The target was an SCD domain-containing protein from Euteleostomi.

Target sequence: MSGLIFFVTGRDAIAEIRAICIEEIGVWMKMYSDAFLNDSYLKYVGWTLHDRVREVRLKCLKALQNLYTNRELFPKLELFTNRFK

Starting minibinder: QRRERRERLERIIREYAEIGYFFIAVLKILGKIMKRAKENGGDGSELLKIAMELMDFMFDRTFEFSDKFDKIDDDDDDDDEELEEALERLRR

Every structure and binding effect described here was computed, and none was measured.

## Mutant 1

We began with E10V in the binder's first helix and F63I in its second, a pair predicted to be damaging. E10 had rested against target F6, and F63 against target Y44 and W47. Isoleucine may have been a poor stand-in for a ring among aromatic neighbours, but the mutant could not be placed reliably, so neither substitution could be singled out. The starting design remained the incumbent, our best so far.

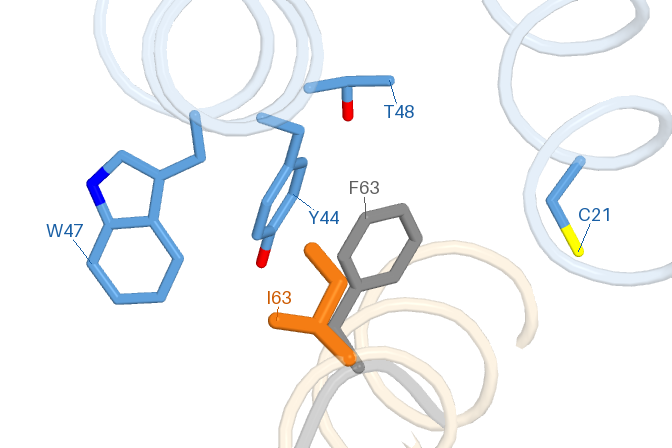
F63I beside target C21, Y44, W47 and T48, with the old side chain gray, the new one orange and target residues blue. In every panel, a dashed line is a polar contact in that particular model; the discussion ignores those that don't recur across predictions.

## Mutant 2

Next came A51W, D56F and D67F, all in helix 2, and the predicted effect was strongly negative. Binder A51 had touched target W28, D56 had hydrogen-bonded to target Y41, and D67 had lain against target W47. No dependable complex emerged. Three large rings may have crowded the interface, and phenylalanine could not have supplied that hydrogen bond.

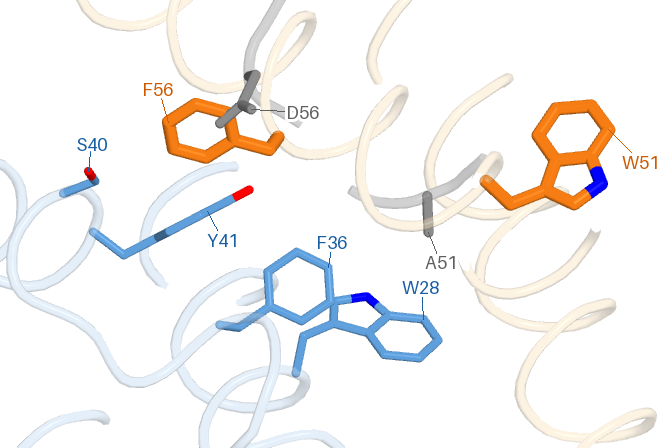
D56F and A51W with target W28, F36, S40 and Y41.

## Mutant 3

M52Y and F69Y, also in helix 2, were predicted to be tolerated. Binder Y52 kept methionine's packing against target A35 and F36 and hydrogen-bonded to the backbone of target A35, although the bond to target Y41 disappeared. Binder Y69 held on to target I14 but lost target G10 and R11. Gains and losses perhaps cancelled, and the incumbent stayed.

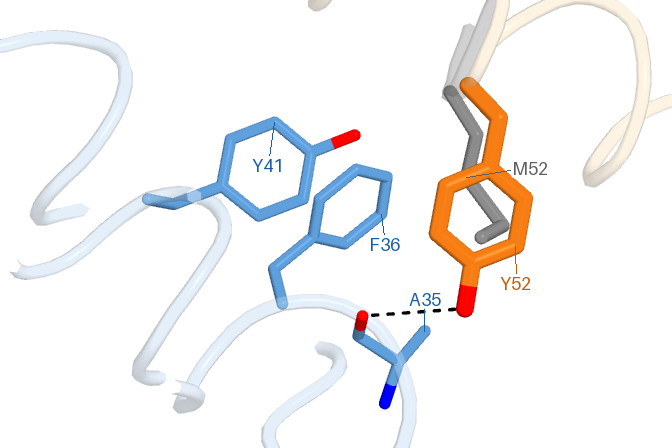
M52Y alongside target A35, F36 and Y41.

## Mutant 4

For I24L in helix 1 with F65L in helix 2, the predicted effect was negative. Binder L24 met target I17, I20 and C21, just as isoleucine had, while position 65 gave up a faint touch on target I14. Elsewhere some packing appeared, and binder M55 lost target F36. These mixed changes offered no clear explanation.

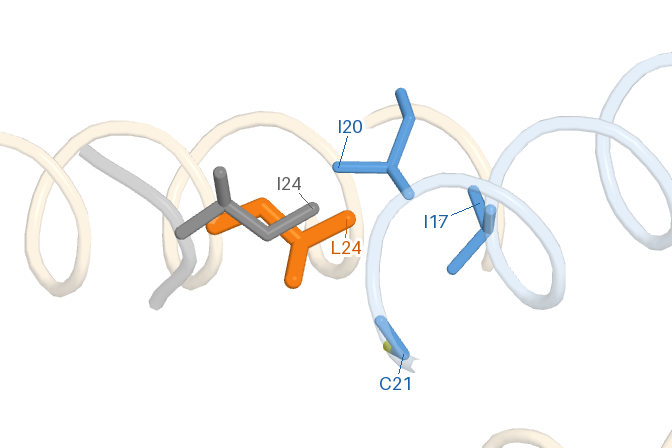
I24L against target I17, I20 and C21.

## Mutant 5

L30D in helix 1 and A51S in helix 2 were predicted to be severely damaging. Both original side chains had packed against target W28, and the mutant found no convincing position on the target. A plausible reading was that this broad ring preferred nonpolar partners, since burying a charge or hydroxyl means stripping away water.

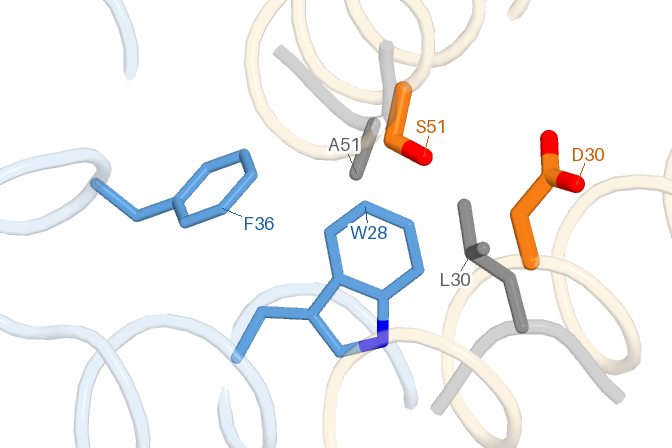
A51S and L30D near target W28 and F36.

## Mutant 6

Combining G31V in helix 1 with D56F and D67I in helix 2 had a strongly negative predicted effect. Binder G31 had only grazed target W28, and the two aspartates had contacted target Y41 and W47, respectively. The new arrangement was too uncertain to read. Losing the hydrogen bond from binder D56 was again a suspect, though only one of several.

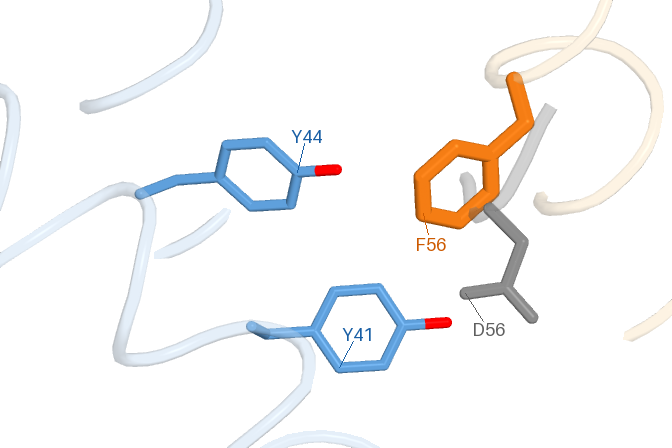
D56F, overlaid on the incumbent's pose, with target Y41 and Y44.

## Mutant 7

Y16D in helix 1 and D56I in helix 2 were predicted to be damaging. Binder Y16 had covered target I14 and I17, so this pair put a charge beside hydrophobic residues while removing a polar partner from target Y41. Either could have mattered, but there was no trustworthy complex to inspect.

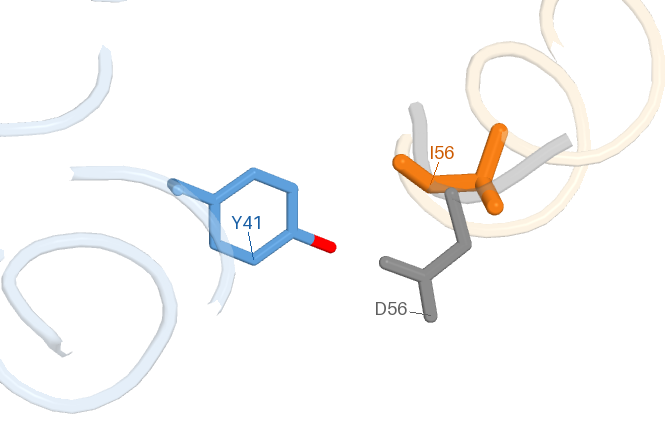
D56I, superimposed on the incumbent's pose, beside target Y41.

## Mutant 8

F65Q in helix 2 and L83P in helix 3 were predicted to be advantageous, and both entered the new incumbent. Binder F65 had merely brushed target I14, and neither new residue made a lasting contact. Elsewhere, binder L27, K38 and F59 gained target W28, Y32 and I22, respectively, while binder E10 and I13 left target F6. Proline tends to disrupt helices, so the binder may have settled differently, but the contacts did not establish a cause.

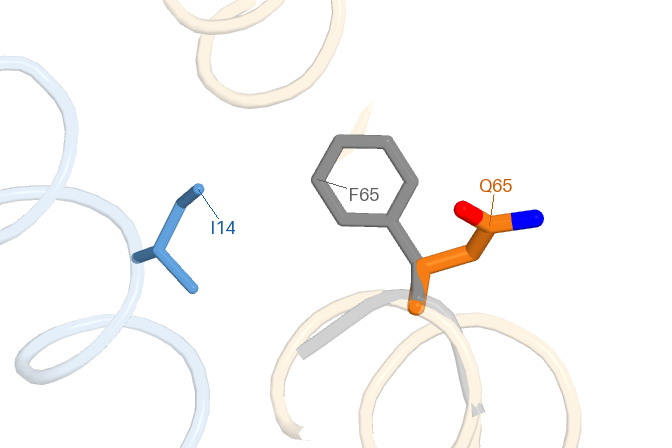
F65Q with target I14.

## Mutant 9

With M34L and N40D, both in helix 1, the predicted effect was neutral. Leucine preserved the packing against target W28 and Y32, as suited another hydrophobic side chain, but a backbone hydrogen bond to target Y32 was lost. Binder position 40 had no stable contact before or after. Neither substitution was kept at this point.

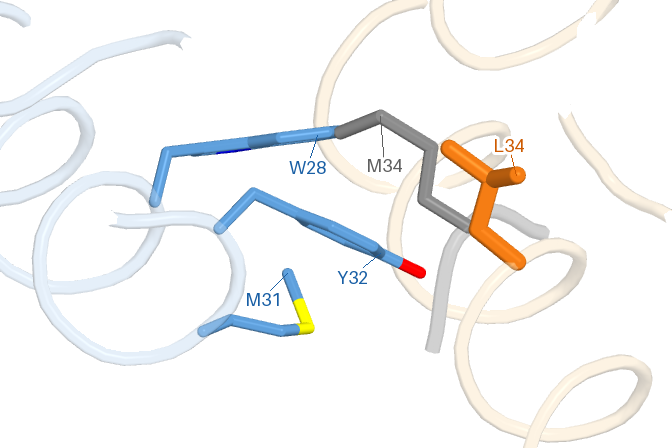
M34L among target W28, M31 and Y32.

## Mutant 10

M34L returned with D80M in a loop and L87I in helix 3, and the set was predicted to be tolerated. This time binder L34 retained both the packing on target W28 and Y32 and the backbone hydrogen bond. The other two positions never steadily engaged the target. The contacts were essentially unchanged, and the incumbent stood.

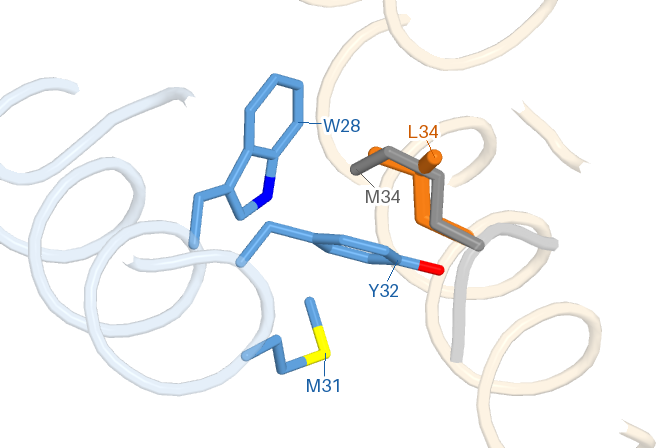
M34L next to target W28, M31 and Y32.

## Mutant 11

L27N and L30A in helix 1, together with F63A in helix 2, were predicted to be highly damaging. Both leucines had leaned on target W28, while binder F63 had met target R18, I22 and Y44. The mutant had no credible placement, probably because it shed hydrophobic surface at two separate patches at once.

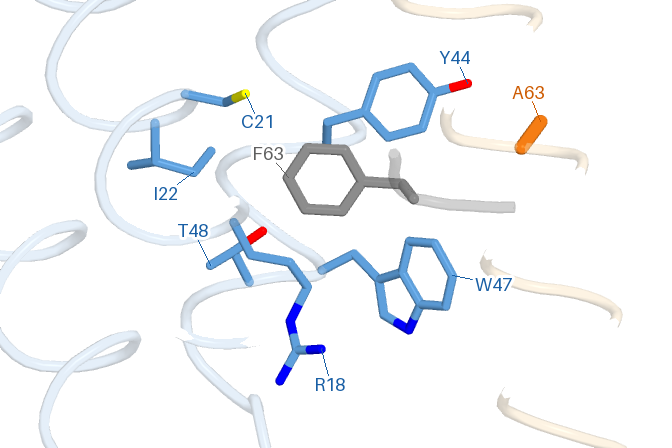
F63A, laid over the incumbent's pose, with target R18, I22, Y44 and W47.

## Mutant 12

For R14W and M34L in helix 1, plus D75L in helix 2, the predicted effect was positive, and all three were carried forward. Where arginine had made no steady contact, binder W14 spread across target F7, T9, G10 and A13. Nearby, binder E10 gained packing on target T9 and a hydrogen bond to the backbone of target G10.

Binder L34 still met target W28 and Y32, and binder L75 had no regular partner on the target. Since M34L had appeared in two neutral mutants, the tryptophan's broad ring seemed the likeliest contributor, although it was never tested alone.

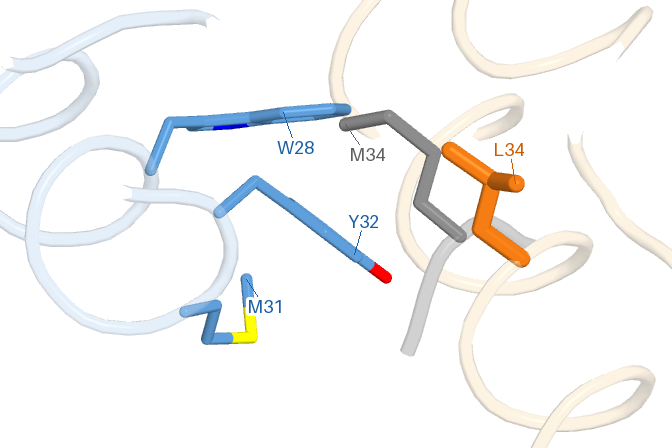
M34L and target residues W28, M31 and Y32.

## Mutant 13

K28M in helix 1 and D60P in helix 2 were predicted to be damaging. Binder K28 had formed a salt bridge with target E24, whereas uncharged methionine only skimmed target I20 and E24. Binder position 60 remained marginally in touch with target Y44. The lost charge pair was one likely cost, and proline within a helix was another.

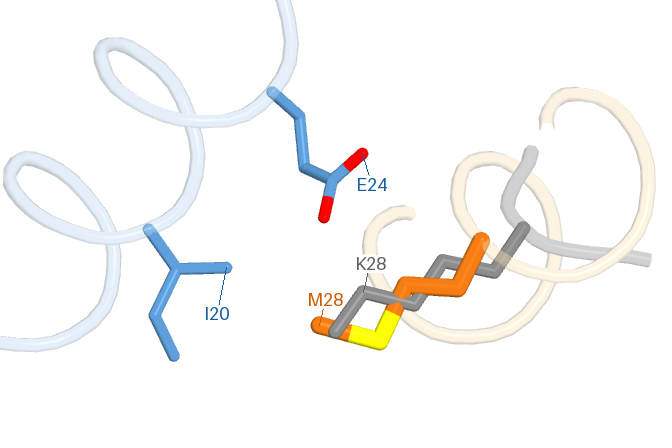
K28M facing target I20 and E24.

## Mutant 14

The predicted effect of M55K and D73E, both in helix 2, was negative. Binder M55 had nestled among target I25, W28, F36 and Y41. Lysine lay instead against target S40, Y41 and Y44, close to the like charge of target K43. Because binder E73 preserved the salt bridge to target R11, putting a charge at a hydrophobic site looked the more probable cause.

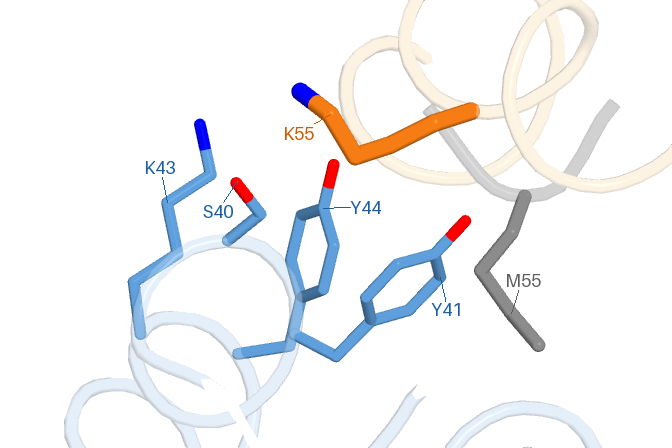
M55K, with the old binder overlaid on the new pose, beside target S40, Y41, K43 and Y44.

## Mutant 15

E10I and G31F in helix 1 came with F59D in helix 2, a trio predicted to be severely damaging. Binder F59 had sat among target C21, I25, Y41 and Y44, an unwelcoming setting for a carboxylate. Binder E10 had bonded to the target backbone, and binder G31, just touching target W28, may have had little room to grow. Without a reliable complex, these explanations remained conjecture.

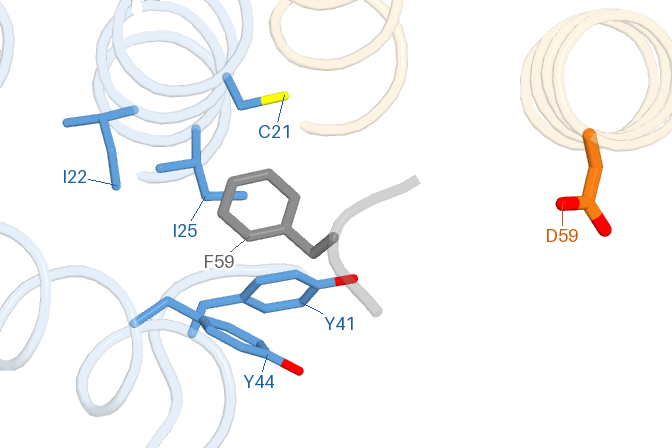
F59D, placed on the incumbent's pose, among target C21, I22, I25, Y41 and Y44.

## Mutant 16

A17Y and I24T in helix 1, with F63Y in helix 2, had a strongly negative predicted effect. Binder Y17 packed against target A13, and T24 still reached target I17 and I20, though with a more polar side chain. Binder position 63 exchanged target R18, I22 and Y44 for packing on target W47 and a hydrogen bond to target T48. Binder E10 also lost target T9 and G10, suggesting a wider shift that the new bond did not repay.

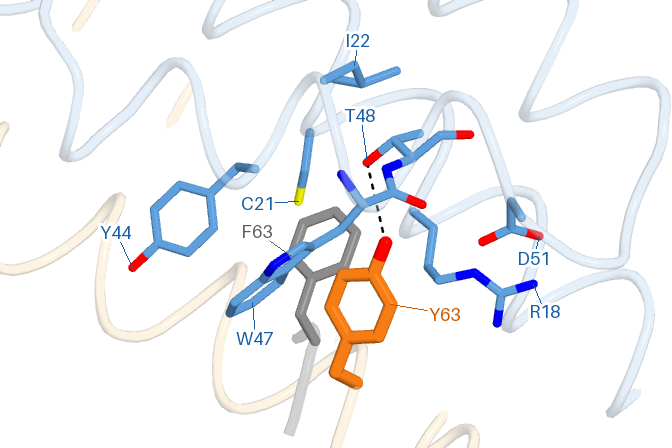
F63Y with target R18, I22, Y44, W47 and T48.

## Mutant 17

W14F and Y21P, both in helix 1, were predicted to be very damaging. The smaller ring of binder F14 maintained none of tryptophan's contacts. Binder P21 lost tyrosine's hydrogen bond to target E16 and its packing on target E16 and I17. Proline may also have distorted the helix, so we could not conclude that phenylalanine alone would have been inadequate.

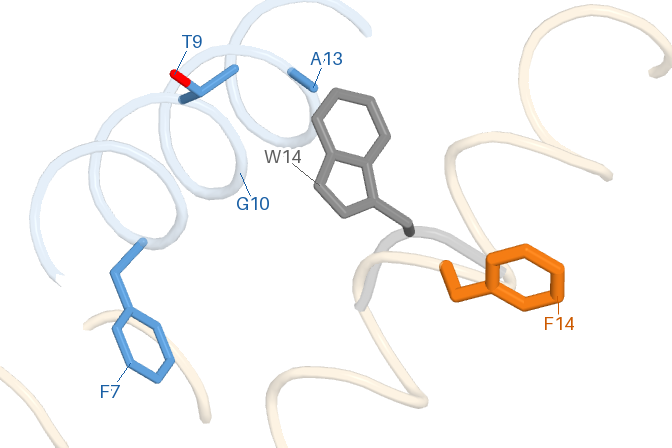
W14F beside target F7, T9, G10 and A13.

## Mutant 18

For F59Y and D74K in helix 2, the predicted effect was sharply negative. Binder Y59 hydrogen-bonded to target T48 and the backbone of target Y44, but abandoned target C21, I25 and Y41. Binder position 74 made no consistent contact in either form. As in mutant 16, an added hydroxyl seemed to draw a ring away from its hydrophobic seat, although the charge reversal could also have contributed.

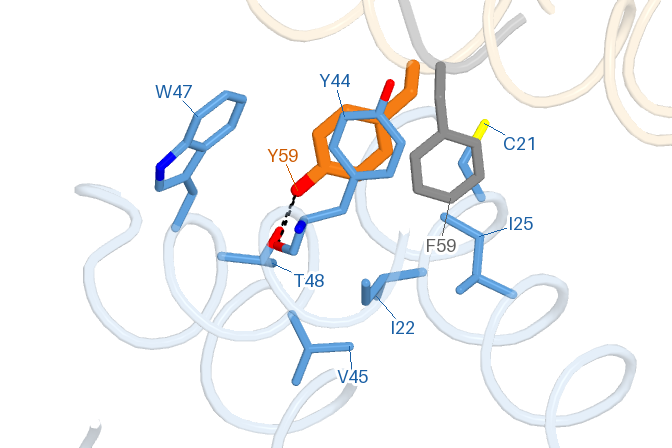
F59Y among target C21, I25, Y44 and T48.

## Mutant 19

M52Q in helix 2 and L87I in helix 3 were predicted to be advantageous, and both were retained. Glutamine kept the packing on target A35 and F36, while adding a hydrogen bond to the backbone of target A35 and a backbone-mediated one with target Y41. Binder I24 and F63 also gained target C21. Binder I87 had no steady contact, so glutamine's blend of reach and polarity was the more plausible, though unproven, explanation.

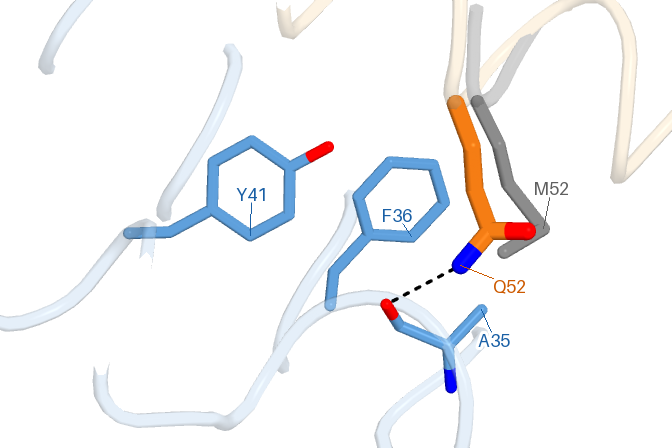
M52Q against target A35, F36 and Y41.

## What the predictions favored

Mutant 19 was the best design overall. Together, its R14W, M34L, M52Q, F65Q, D75L, L83P and L87I substitutions were predicted to be strongly advantageous over the start, and its interface was modelled with confidence.

Final sequence: QRRERRERLERIIWEYAEIGYFFIAVLKILGKILKRAKENGGDGSELLKIAQELMDFMFDRTFEQSDKFDKIDDLDDDDDEEPEEAIERLRR

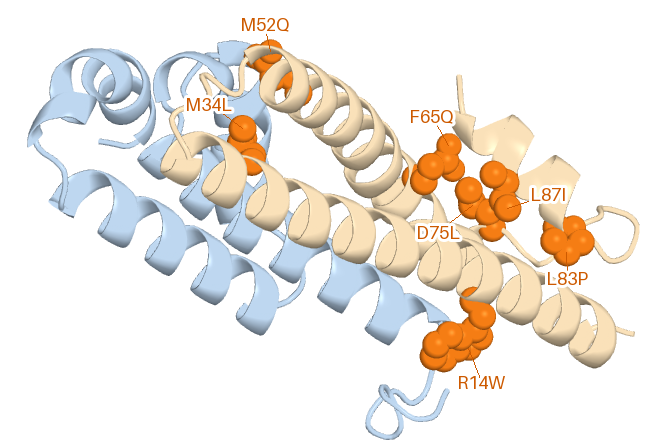
The whole final complex, with the target pale blue, the binder pale orange and side chains that differ from the start as orange spheres.

So what did this target want? The predictions favored a hydrophobic face spanning two binder helices. At its centre, methionine at 55 and phenylalanines at 59 and 63 covered a patch that included target C21, I22, I25, F36 and Y44, while isoleucine at 24 met target I17, I20 and C21. Binder leucines at 27, 34 and 48, with a small alanine at 51, served the region around target W28 and Y32. At the other end, the preferred designs placed a large aromatic, binder W14, over target F7, T9, G10 and A13.

Around that face, the predictions favored polar groups with definite partners. Binder E10 bonded to the backbone of target G10, Y21 to target E16, Q52 to the backbone of target A35, and D56 to target Y41. Binder K28, D70 and D73 paired with the opposite charges of target E24, R18 and R11, respectively.

The predictions disfavored mutants that put charges into the hydrophobic face, trimmed its side chains, added hydroxyls to binder F59 or F63, made binder K28 or D56 nonpolar, or introduced proline into either contacting helix. Because every mutant carried several substitutions, each of these preferences remained an inference from combinations.